# Minibinder variants against ribosome maturation factor RimM

A tryptophan in a short helix near the end of the chain is the landmark of this site on RimM, a ribosome maturation factor from Pseudomonadota. Around it lie other aromatic rings, several acidic side chains and a stretch of strands. All structures here are computed, as is every shift in binding, and none has been checked by experiment.

Target sequence: MGRSDESVVVGRFNGPWGVRGWVKVWSDTRPPIAIFDYQPWLLGEHGDSLEIEQWQQSGPRLVVKLHGIDTPEQATALGRQVIRVARSSLPEPEPGEYYWHDLIGLEVVNLEGHSYGRVEKMQETGAHDVLQIRGEGGTVLIPFVTGEFVREVDLDGGRITVDWPLEWTEPV

Starting binder: SRREELLAPLAYGRAWAHRQGRGASPERREAFWATYFEIRRRILEAVARGDEDFDPEAAYDELERAFERLVQ

In silico complex, binder last:
Amino acid sequence: MGRSDESVVVGRFNGPWGVRGWVKVWSDTRPPIAIFDYQPWLLGEHGDSLEIEQWQQSGPRLVVKLHGIDTPEQATALGRQVIRVARSSLPEPEPGEYYWHDLIGLEVVNLEGHSYGRVEKMQETGAHDVLQIRGEGGTVLIPFVTGEFVREVDLDGGRITVDWPLEWTEPV
Amino acid sequence: SRREELLAPLAYGRAWAHRQGRGASPERREAFWATYFEIRRRILEAVARGDEDFDPEAAYDELERAFERLVQ
């Protein structure tokens, strides 16, 4: 099995709404309402499973009614905890496209076999994203341009192969 | 961090200069890298001073123009 321990943050709770246990939600998905398509929701890495009963959008506001959360006190108790889903519940991306969360933690190795470390986060720069990589030599920034600087993303093997000679690296 | 955010666009300038600037004269390459490192220094100094009003867009435009001169 193995995949039951892998989860992805897709948003977080943002306080109670009303008196019937509805909760405001901050979504990290795009579009924001896609967060409600991924179920079940999990609290923390090993937290309880939460079942969505209903949700609503009113302008930018997203609110959810969760099974078993029926009072403002229960809704408040959720606090600002992150909302996670199993990675397996996400749709497969198009070829050549990747979810940022799938890239986090992958080892980045160049064509000569040098490891830059592991992806710490993705920096958004407009046209293309940049891999922010943390390794023994510090932070490395490599443009995520598939077919140009990124030659292969092997999600199962946990590796990104880059066409990035070591001499192109600068202190960050 | 703001340091990493402001430096991320420079990774593109560096990468494309290595790839598309290969055919430029040594003089053009030297001029590009002089401009590149000046822009990088300006950004790093702004971060070090905590200058929240520093506008990186002008610096990125300068880098883009320097790249254009390199590959002409």
């Amino acid at each position: 099995m193995g995949r039951s321990d892998e989860s992805v943050v897709v948003g977080r709770f943002n306080g109670p709404w009303g008196v019937r246990g509805w909760v405001k939600v901050w979504s990290d998905t795009r579009p924001p309402i896609a967060i409600f398509d991924y179920q079940p929701w999990l609290l923390g890495e090993h937290g309880d499973s939460l079942e969505i009963e209903q949700w609503q959008q009113s302008g930018p506001r997203l609110v959810v009614k969760l099974h078993g959360i029926d009072t403002p006190e229960q809704a408040t108790a959720l606090g600002r905890q992150v909302i996670r889903v199993a990675r397996s519940s996400l749709p497969e991306p198009e070829p050549g496209e990747y979810y940022w969360h799938d890239l986090i933690g992958l080892e980045v190795v160049n064509l000569e076999g040098h490891s830059y470390g592991r992806v710490e986060k993705m920096q958004e720069t407009g046209a293309h994203d940049v891999l922010q990589i943390r390794g023994e030599g510090g932070t490395v920034l490599i443009p995520f341009v598939t077919g140009e600087f990124v030659r292969e993303v092997d999600l199962d093997g946990g590796r990104i192969t880059v066409d990035w000679p070591l001499e192109w690296t600068e202190p960050v | 961090s703001r340091r990493e955010e402001l430096l991320a666009p420079l990774a593109y300038g560096r990468a494309w200069a290595h790839r598309q600037g290969r055919g430029a004269s040594p003089e053009r390459r030297e001029a590009f890298w002089a401009t590149y490192f000046e822009i990088r220094r300006r950004i790093l100094e702004a971060v070090a001073r905590g200058d929240e009003d520093f506008d990186p867009e002008a610096a990125y435009d300068e880098l883009e123009r320097a790249f254009e001169r390199l590959v002409q």

The binder is a helical protein of 72 residues, so every residue numbered 120 or above belongs to the target. Each step alters the baseline, meaning the best design so far, and is compared with it.

## The binding face of helix 1

Step 1 combines Pro9Val and Trp16Tyr, for a large predicted loss. In the baseline, the binder's Pro9 rests against Thr125 in a target loop, while Trp16, farther along helix 1, lies against Glu148 and Phe149. The variant cannot be placed reliably on the target, so its contacts are unknown. Tyrosine may cover less of that surface, and branched valine may fit poorly where the proline ring sits, but the effects cannot be separated. Neither change is kept.

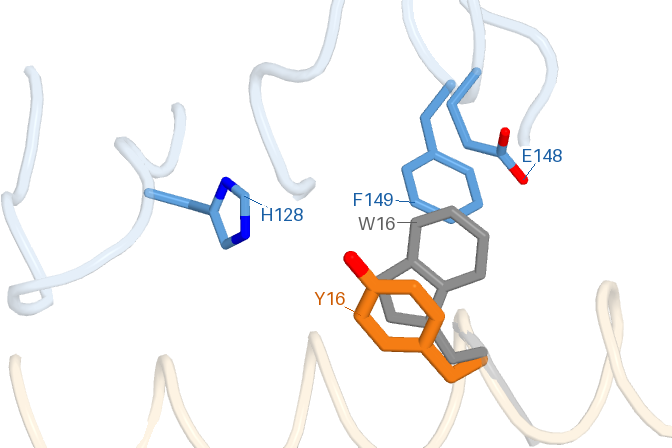
Trp16Tyr, with the old side chain in gray, the new one in orange and the target's His128, Glu148 and Phe149 in blue. In every panel, a dashed line is a polar contact in that particular model; the text counts only contacts that most of the models share.

Step 2 makes Glu4Gln, Glu5Phe and Ala11Met, and predicted affinity falls steeply. The binder's Glu4 hydrogen-bonds to Gln132 and touches Thr139 and Val172. Glu5 only grazes Gln123, and Ala11 sits against Leu141 and Pro143 on the target's strands. No dependable binding mode emerges for the variant. Methionine may be too long for a space that suits a methyl group, although removing the negative charges could also matter. The baseline stays.

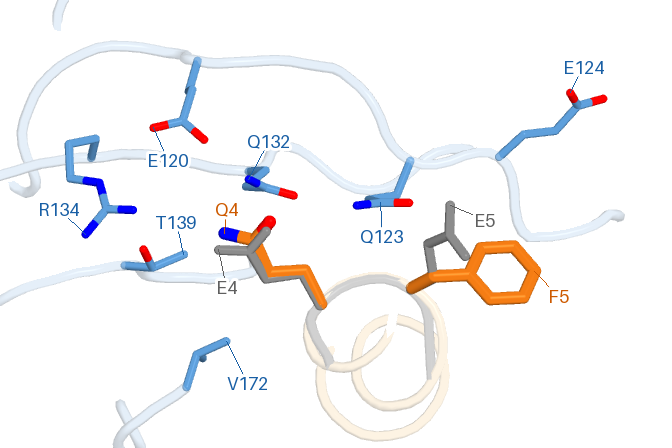
Glu4Gln and Glu5Phe, overlaid on the baseline's pose, near the target's Gln123, Gln132, Arg134, Thr139 and Val172.

With Tyr12Asn and Arg40Tyr, the design in step 3 is predicted to bind far worse. The binder's Tyr12 hydrogen-bonds to the backbone of His128 and Asp129 and lies against Val130, Pro143 and Val145. Arg40, on helix 2, forms a salt bridge with Glu170 and a hydrogen bond to the backbone of Pro171. Asparagine lacks the reach and surface of a ring, and tyrosine cannot supply a positive charge. Either could explain why the variant has no convincing placement, and both are dropped.

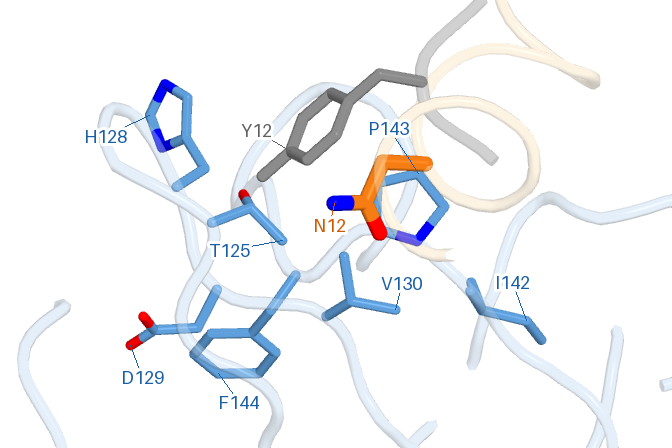
Tyr12Asn, overlaid on the baseline's pose, with the target's His128, Asp129, Val130 and Pro143.

Step 4 pairs Glu5Asp with Ala15Ser and is expected to reduce affinity sharply. The binder's Glu5 is at the fringe of the interface, whereas Ala15 points at the target's Phe149 and Trp164. A hydroxyl may be costly beside these rings, where it would give up water for few polar partners. Aspartate also favors a helix less than glutamate does. With no trustworthy model of the bound variant, the cause stays open, and the baseline is unchanged.

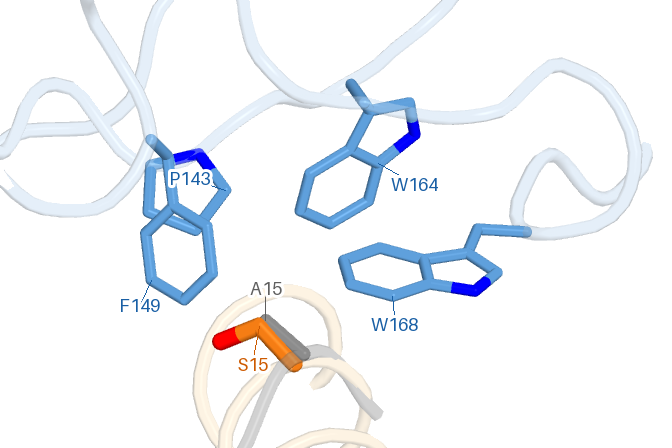
Ala15Ser beside the target's Pro143, Phe149, Trp164 and Trp168.

## Toward the ends of helix 1

Step 5, Arg19Trp alone, gives a predicted loss. The binder's Arg19 forms salt bridges with Glu148 and Asp163 and lies along Phe149 and Trp168, though it also comes near the positive Arg151. Tryptophan merely brushes Glu148, and Tyr12 loses its hydrogen bond to the Asp129 backbone. Despite its aromatic neighbors, this position seems better served by a flexible chain with a positive tip. The change is not kept.

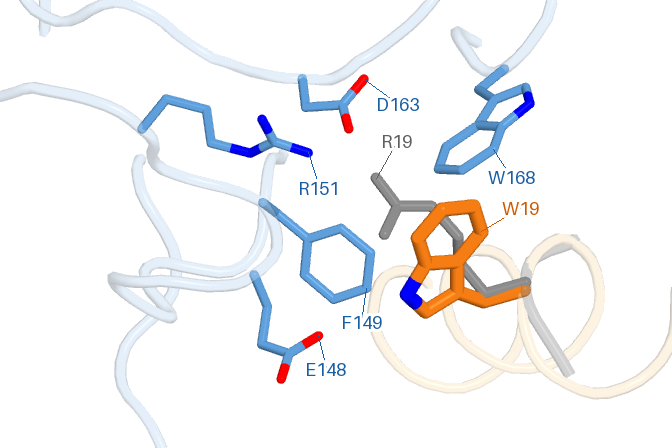
Arg19Trp among the target's Glu148, Phe149, Arg151, Asp163 and Trp168.

Glu4Gln, Ala8Ser and Arg19Met together bring a large predicted loss in step 6. The baseline has Glu4 bonded to the target's Gln132, Ala8 tucked against Gln123 and Val130, and Arg19 paired with the acids. Methionine keeps a long chain but cannot form salt bridges, and serine brings a polar group toward a valine. These are only possible causes, since the variant's position on the target is uncertain. The starting design remains the baseline.

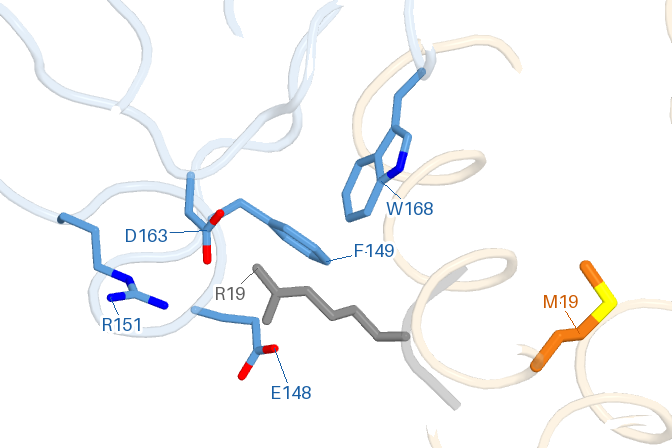
Arg19Met, overlaid on the baseline's pose, near the target's Glu148, Phe149, Asp163 and Trp168.

Step 7 makes Arg3Val, and predicted affinity is about the same. The binder's Arg3 leans on Val172, the target's terminal residue, while valine makes no lasting contact. That contact therefore appears to contribute little. Arg3 stays in the baseline.

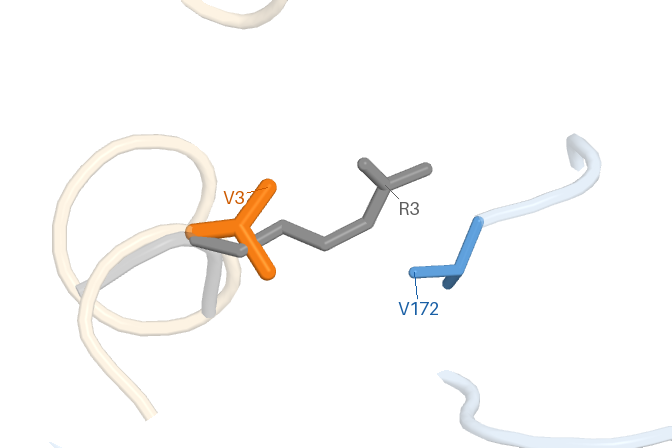
Arg3Val next to the target's Val172.

In step 8, Ala8Arg, Trp16Tyr and His18Phe are expected to reduce affinity greatly. The binder's Ala8 sits close to Gln123 and Val130, Trp16 meets Glu148 and Phe149, and His18 rests on Trp168. The variant finds no well-defined binding position. Arginine may crowd the strands, and either ring replacement may disturb the fit. Trp16Tyr also appears in step 1, but neither step isolates it. None of these changes is carried forward.

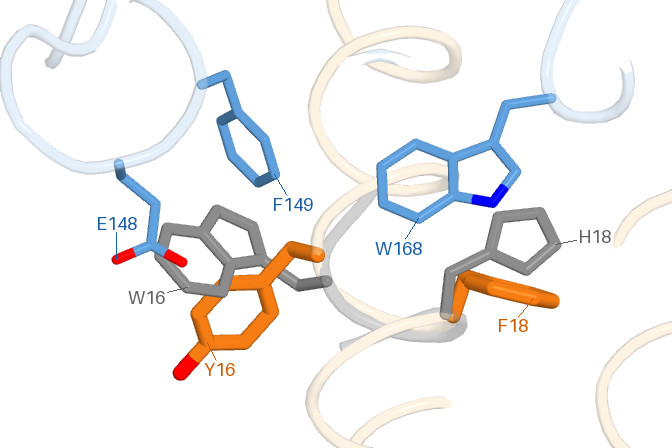
Trp16Tyr and His18Phe, overlaid on the baseline's pose, with the target's Glu148, Phe149 and Trp168.

## Around the target's acidic loops

Step 9 introduces Arg19Lys, Phe37Glu and Phe67Met, for a large predicted gain. The binder's Lys19 keeps the salt bridge with Asp163 and the contact with Phe149 and Trp168. It bonds to the backbone of Glu148 instead of pairing with that side chain, and the close approach to Arg151 disappears. Nearby, Tyr12 trades Val130 and its Asp129 hydrogen bond for contact with Phe149, and Trp16 leaves Glu148.

On helix 2, Phe37 only skims Glu170, and Glu37 puts a like charge beside it. Position 67, on helix 3, has no stable target contact with either side chain. Lysine is thus a plausible source of the gain, perhaps through reduced repulsion, but it is not tested alone. All three changes enter the baseline.

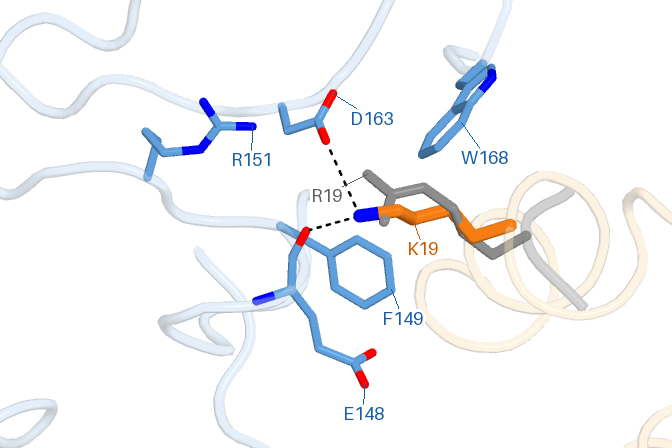
Arg19Lys among the target's Glu148, Phe149, Arg151, Asp163 and Trp168.

Step 10 applies His18Tyr, Lys19Arg and Arg40Ala, and the design is predicted to bind much worse. The binder's Tyr18 still meets Trp168, and Arg19 again pairs with Glu148 and Asp163. Ala40 is too short to hold Glu170 or the Pro171 backbone. Elsewhere, Glu4 loses hydrogen bonds to Gln132 and Thr139, while Tyr12 leaves Phe149 and returns to Val130 and the backbone of His128 and Asp129. Losing the Arg40 salt bridge is a likely cost, though the other changes may share the blame. The step 9 design stays.

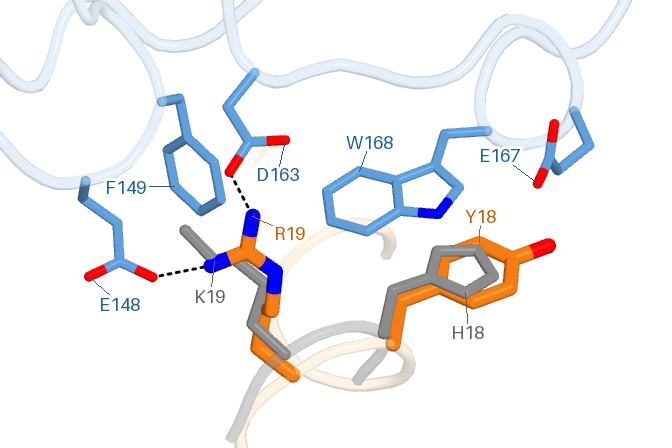
Lys19Arg and His18Tyr near the target's Glu148, Phe149, Asp163, Glu167 and Trp168.

With Ala8Phe, Pro9Thr and Tyr36Asn in step 11, predicted affinity falls heavily. The binder's Ala8 and Pro9 lie against the surface formed by Gln123, Thr125 and Val130, and Tyr36 both touches and hydrogen-bonds to Glu170. The modelled complex is too uncertain to show new contacts. A phenyl ring may not fit at position 8, and asparagine may fall short of Glu170. The changes are set aside.

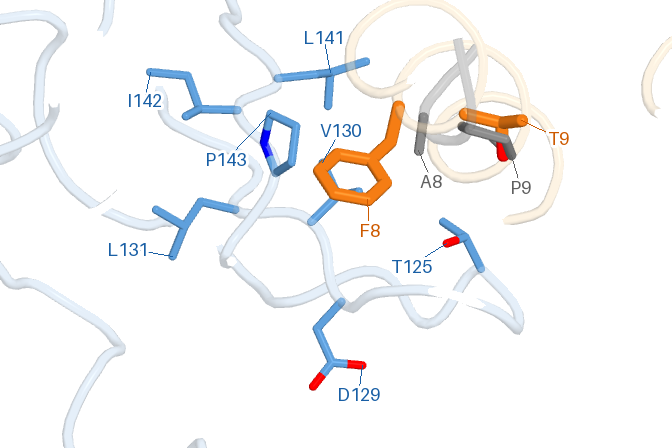
Ala8Phe and Pro9Thr, overlaid on the baseline's pose, with the target's Thr125, Val130, Leu141 and Pro143.

## The target's aromatic patch

Step 12, Ala15Leu, is expected to enhance affinity. The binder's alanine touches Phe149, Trp164 and Trp168. Leucine gives up Trp168 but keeps the other rings and extends to Pro143 and Val145. Fuller coverage of this nonpolar patch probably outweighs the loss of the contact between Tyr12 and Phe149 and of the bond from Lys19 to the Glu148 backbone. Leu15 joins the baseline.

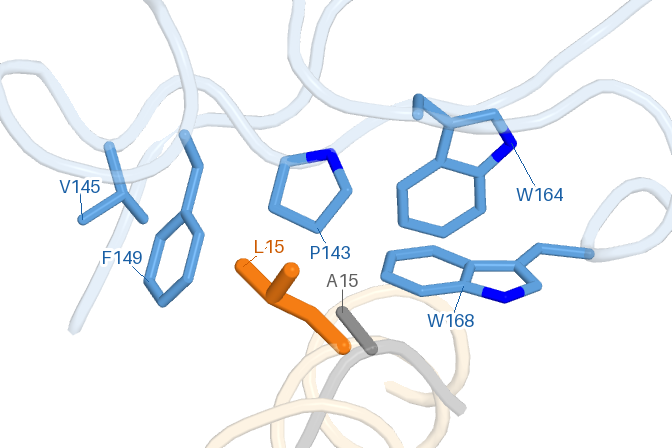
Ala15Leu with the target's Pro143, Val145, Phe149, Trp164 and Trp168.

Step 13 makes His18Tyr by itself, and the predicted loss is large. Both rings rest on the target's Trp168, and the only other difference is that the binder's Glu4 is no longer close to Glu120. The contacts do not explain the result. It does suggest that His18Tyr could account for some of the loss in step 10. His18 is retained.

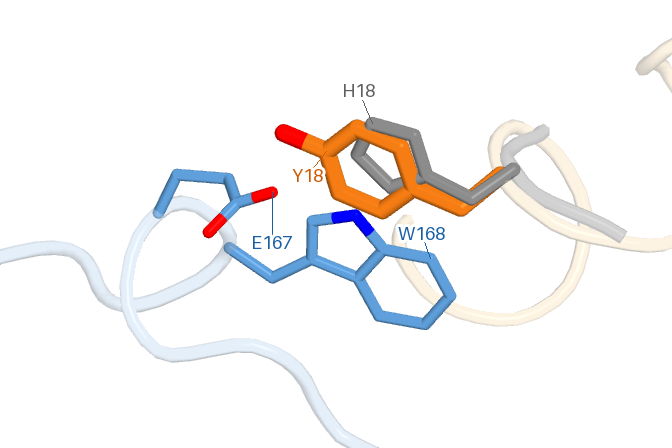
His18Tyr beside the target's Glu167 and Trp168.

With Leu15Val, the step 14 design is predicted to bind far worse. Valine still touches the target's Pro143, Phe149 and Trp164 but no longer reaches Val145. It also branches right next to the backbone, which suits a helix poorly and may add to the cost of a modest difference in contacts. The baseline keeps leucine.

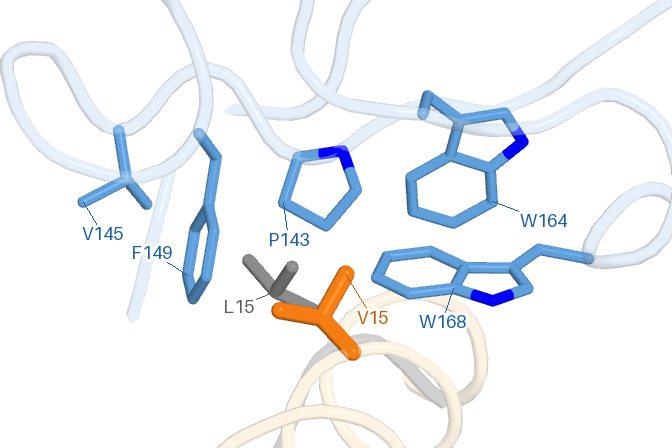
Leu15Val with the target's Pro143, Val145, Phe149, Trp164 and Trp168.

Step 15 combines Leu15Gly and Glu37Tyr, and predicted affinity rises. Glycine gives up leucine's nonpolar contacts and only grazes Phe149, Trp164 and Trp168, while the binder's Ala11 loses Pro143. In return, Tyr12 regains Phe149, Arg14 settles against Trp168, and Lys19 recovers its bond to the Glu148 backbone. Removing the side chain may let these neighbors approach more closely.

The binder's Tyr37 makes little contact with Glu170, but it removes the negative charge beside that residue. Relief of this repulsion could also explain the gain, so glycine alone is not shown to be better than leucine. Both changes are carried forward.

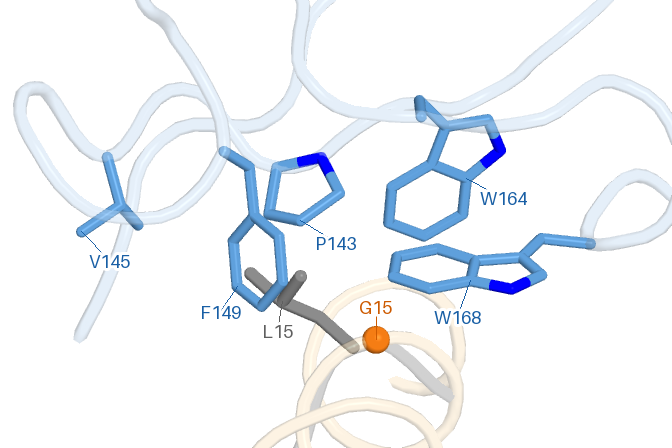
Leu15Gly with the target's Pro143, Val145, Phe149, Trp164 and Trp168.

## The target's strands and tail

Glu4Asp and Arg40Lys give a predicted loss in step 16. In the baseline, the binder's Glu4 hydrogen-bonds to Gln132 and Thr139, forms a salt bridge with Arg134 and touches Val172. The shorter aspartate merely rests against Gln132 and Thr139. Lys40 keeps the salt bridge with Glu170 but lacks the bond to the Pro171 backbone, and Arg3 and Leu7 both lose Val172. Because the charges are preserved, reach and hydrogen-bond geometry seem to matter at one or both positions. Neither change is kept.

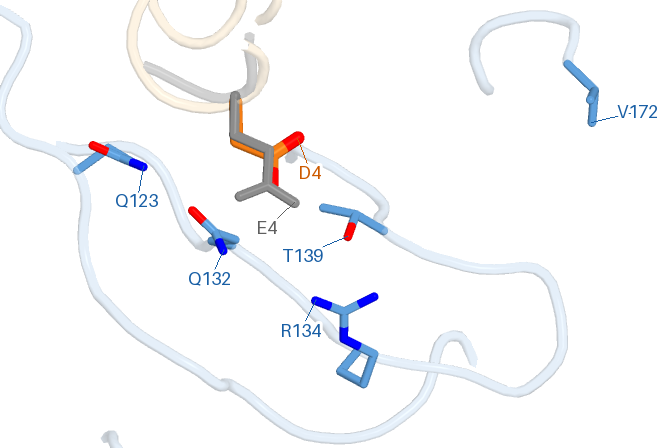
Glu4Asp near the target's Gln123, Gln132, Arg134, Thr139 and Val172.

## The whole interface

The best design overall comes from step 15. It differs from the start by Ala15Gly, Arg19Lys, Phe37Tyr and Phe67Met, is predicted to bind far better, and has a confidently modelled interface.

Final binder: SRREELLAPLAYGRGWAHKQGRGASPERREAFWATYYEIRRRILEAVARGDEDFDPEAAYDELERAMERLVQ

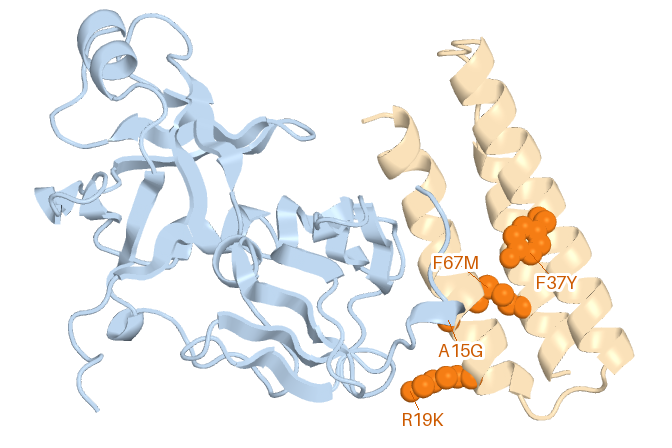
The final complex, with the target in pale blue, the binder in pale orange and the side chains that differ from the start as orange spheres.

The predictions favor a binder that lays one helix across RimM's strands and aromatic patch while another holds its tail. Along helix 1, they favor glutamate at position 4 to reach Gln132, Arg134 and Thr139, compact residues at 8, 9 and 11, and tyrosine at 12. Arg14, Tyr36 and Arg40 gather around the target's Glu170, and nearby position 37 is probably best left without a negative charge. These preferences rest on modelled contacts and combined changes, so each is tentative.

Single changes give firmer guidance. Against the target's Trp168, position 18 favors histidine over tyrosine. Position 19 favors a flexible, positive side chain that reaches Asp163, with lysine in the best design, while position 3 tolerates valine. Position 15 follows no simple size rule: leucine is favored over alanine and valine, yet glycine does best when accompanied by Tyr37. The predictions argue against valine at 15, tyrosine at 18 and tryptophan at 19, and less directly against serine at 15, bulk at 8 or 11, tyrosine in place of Trp16, and shorter side chains at 4, 12, 36 and 40.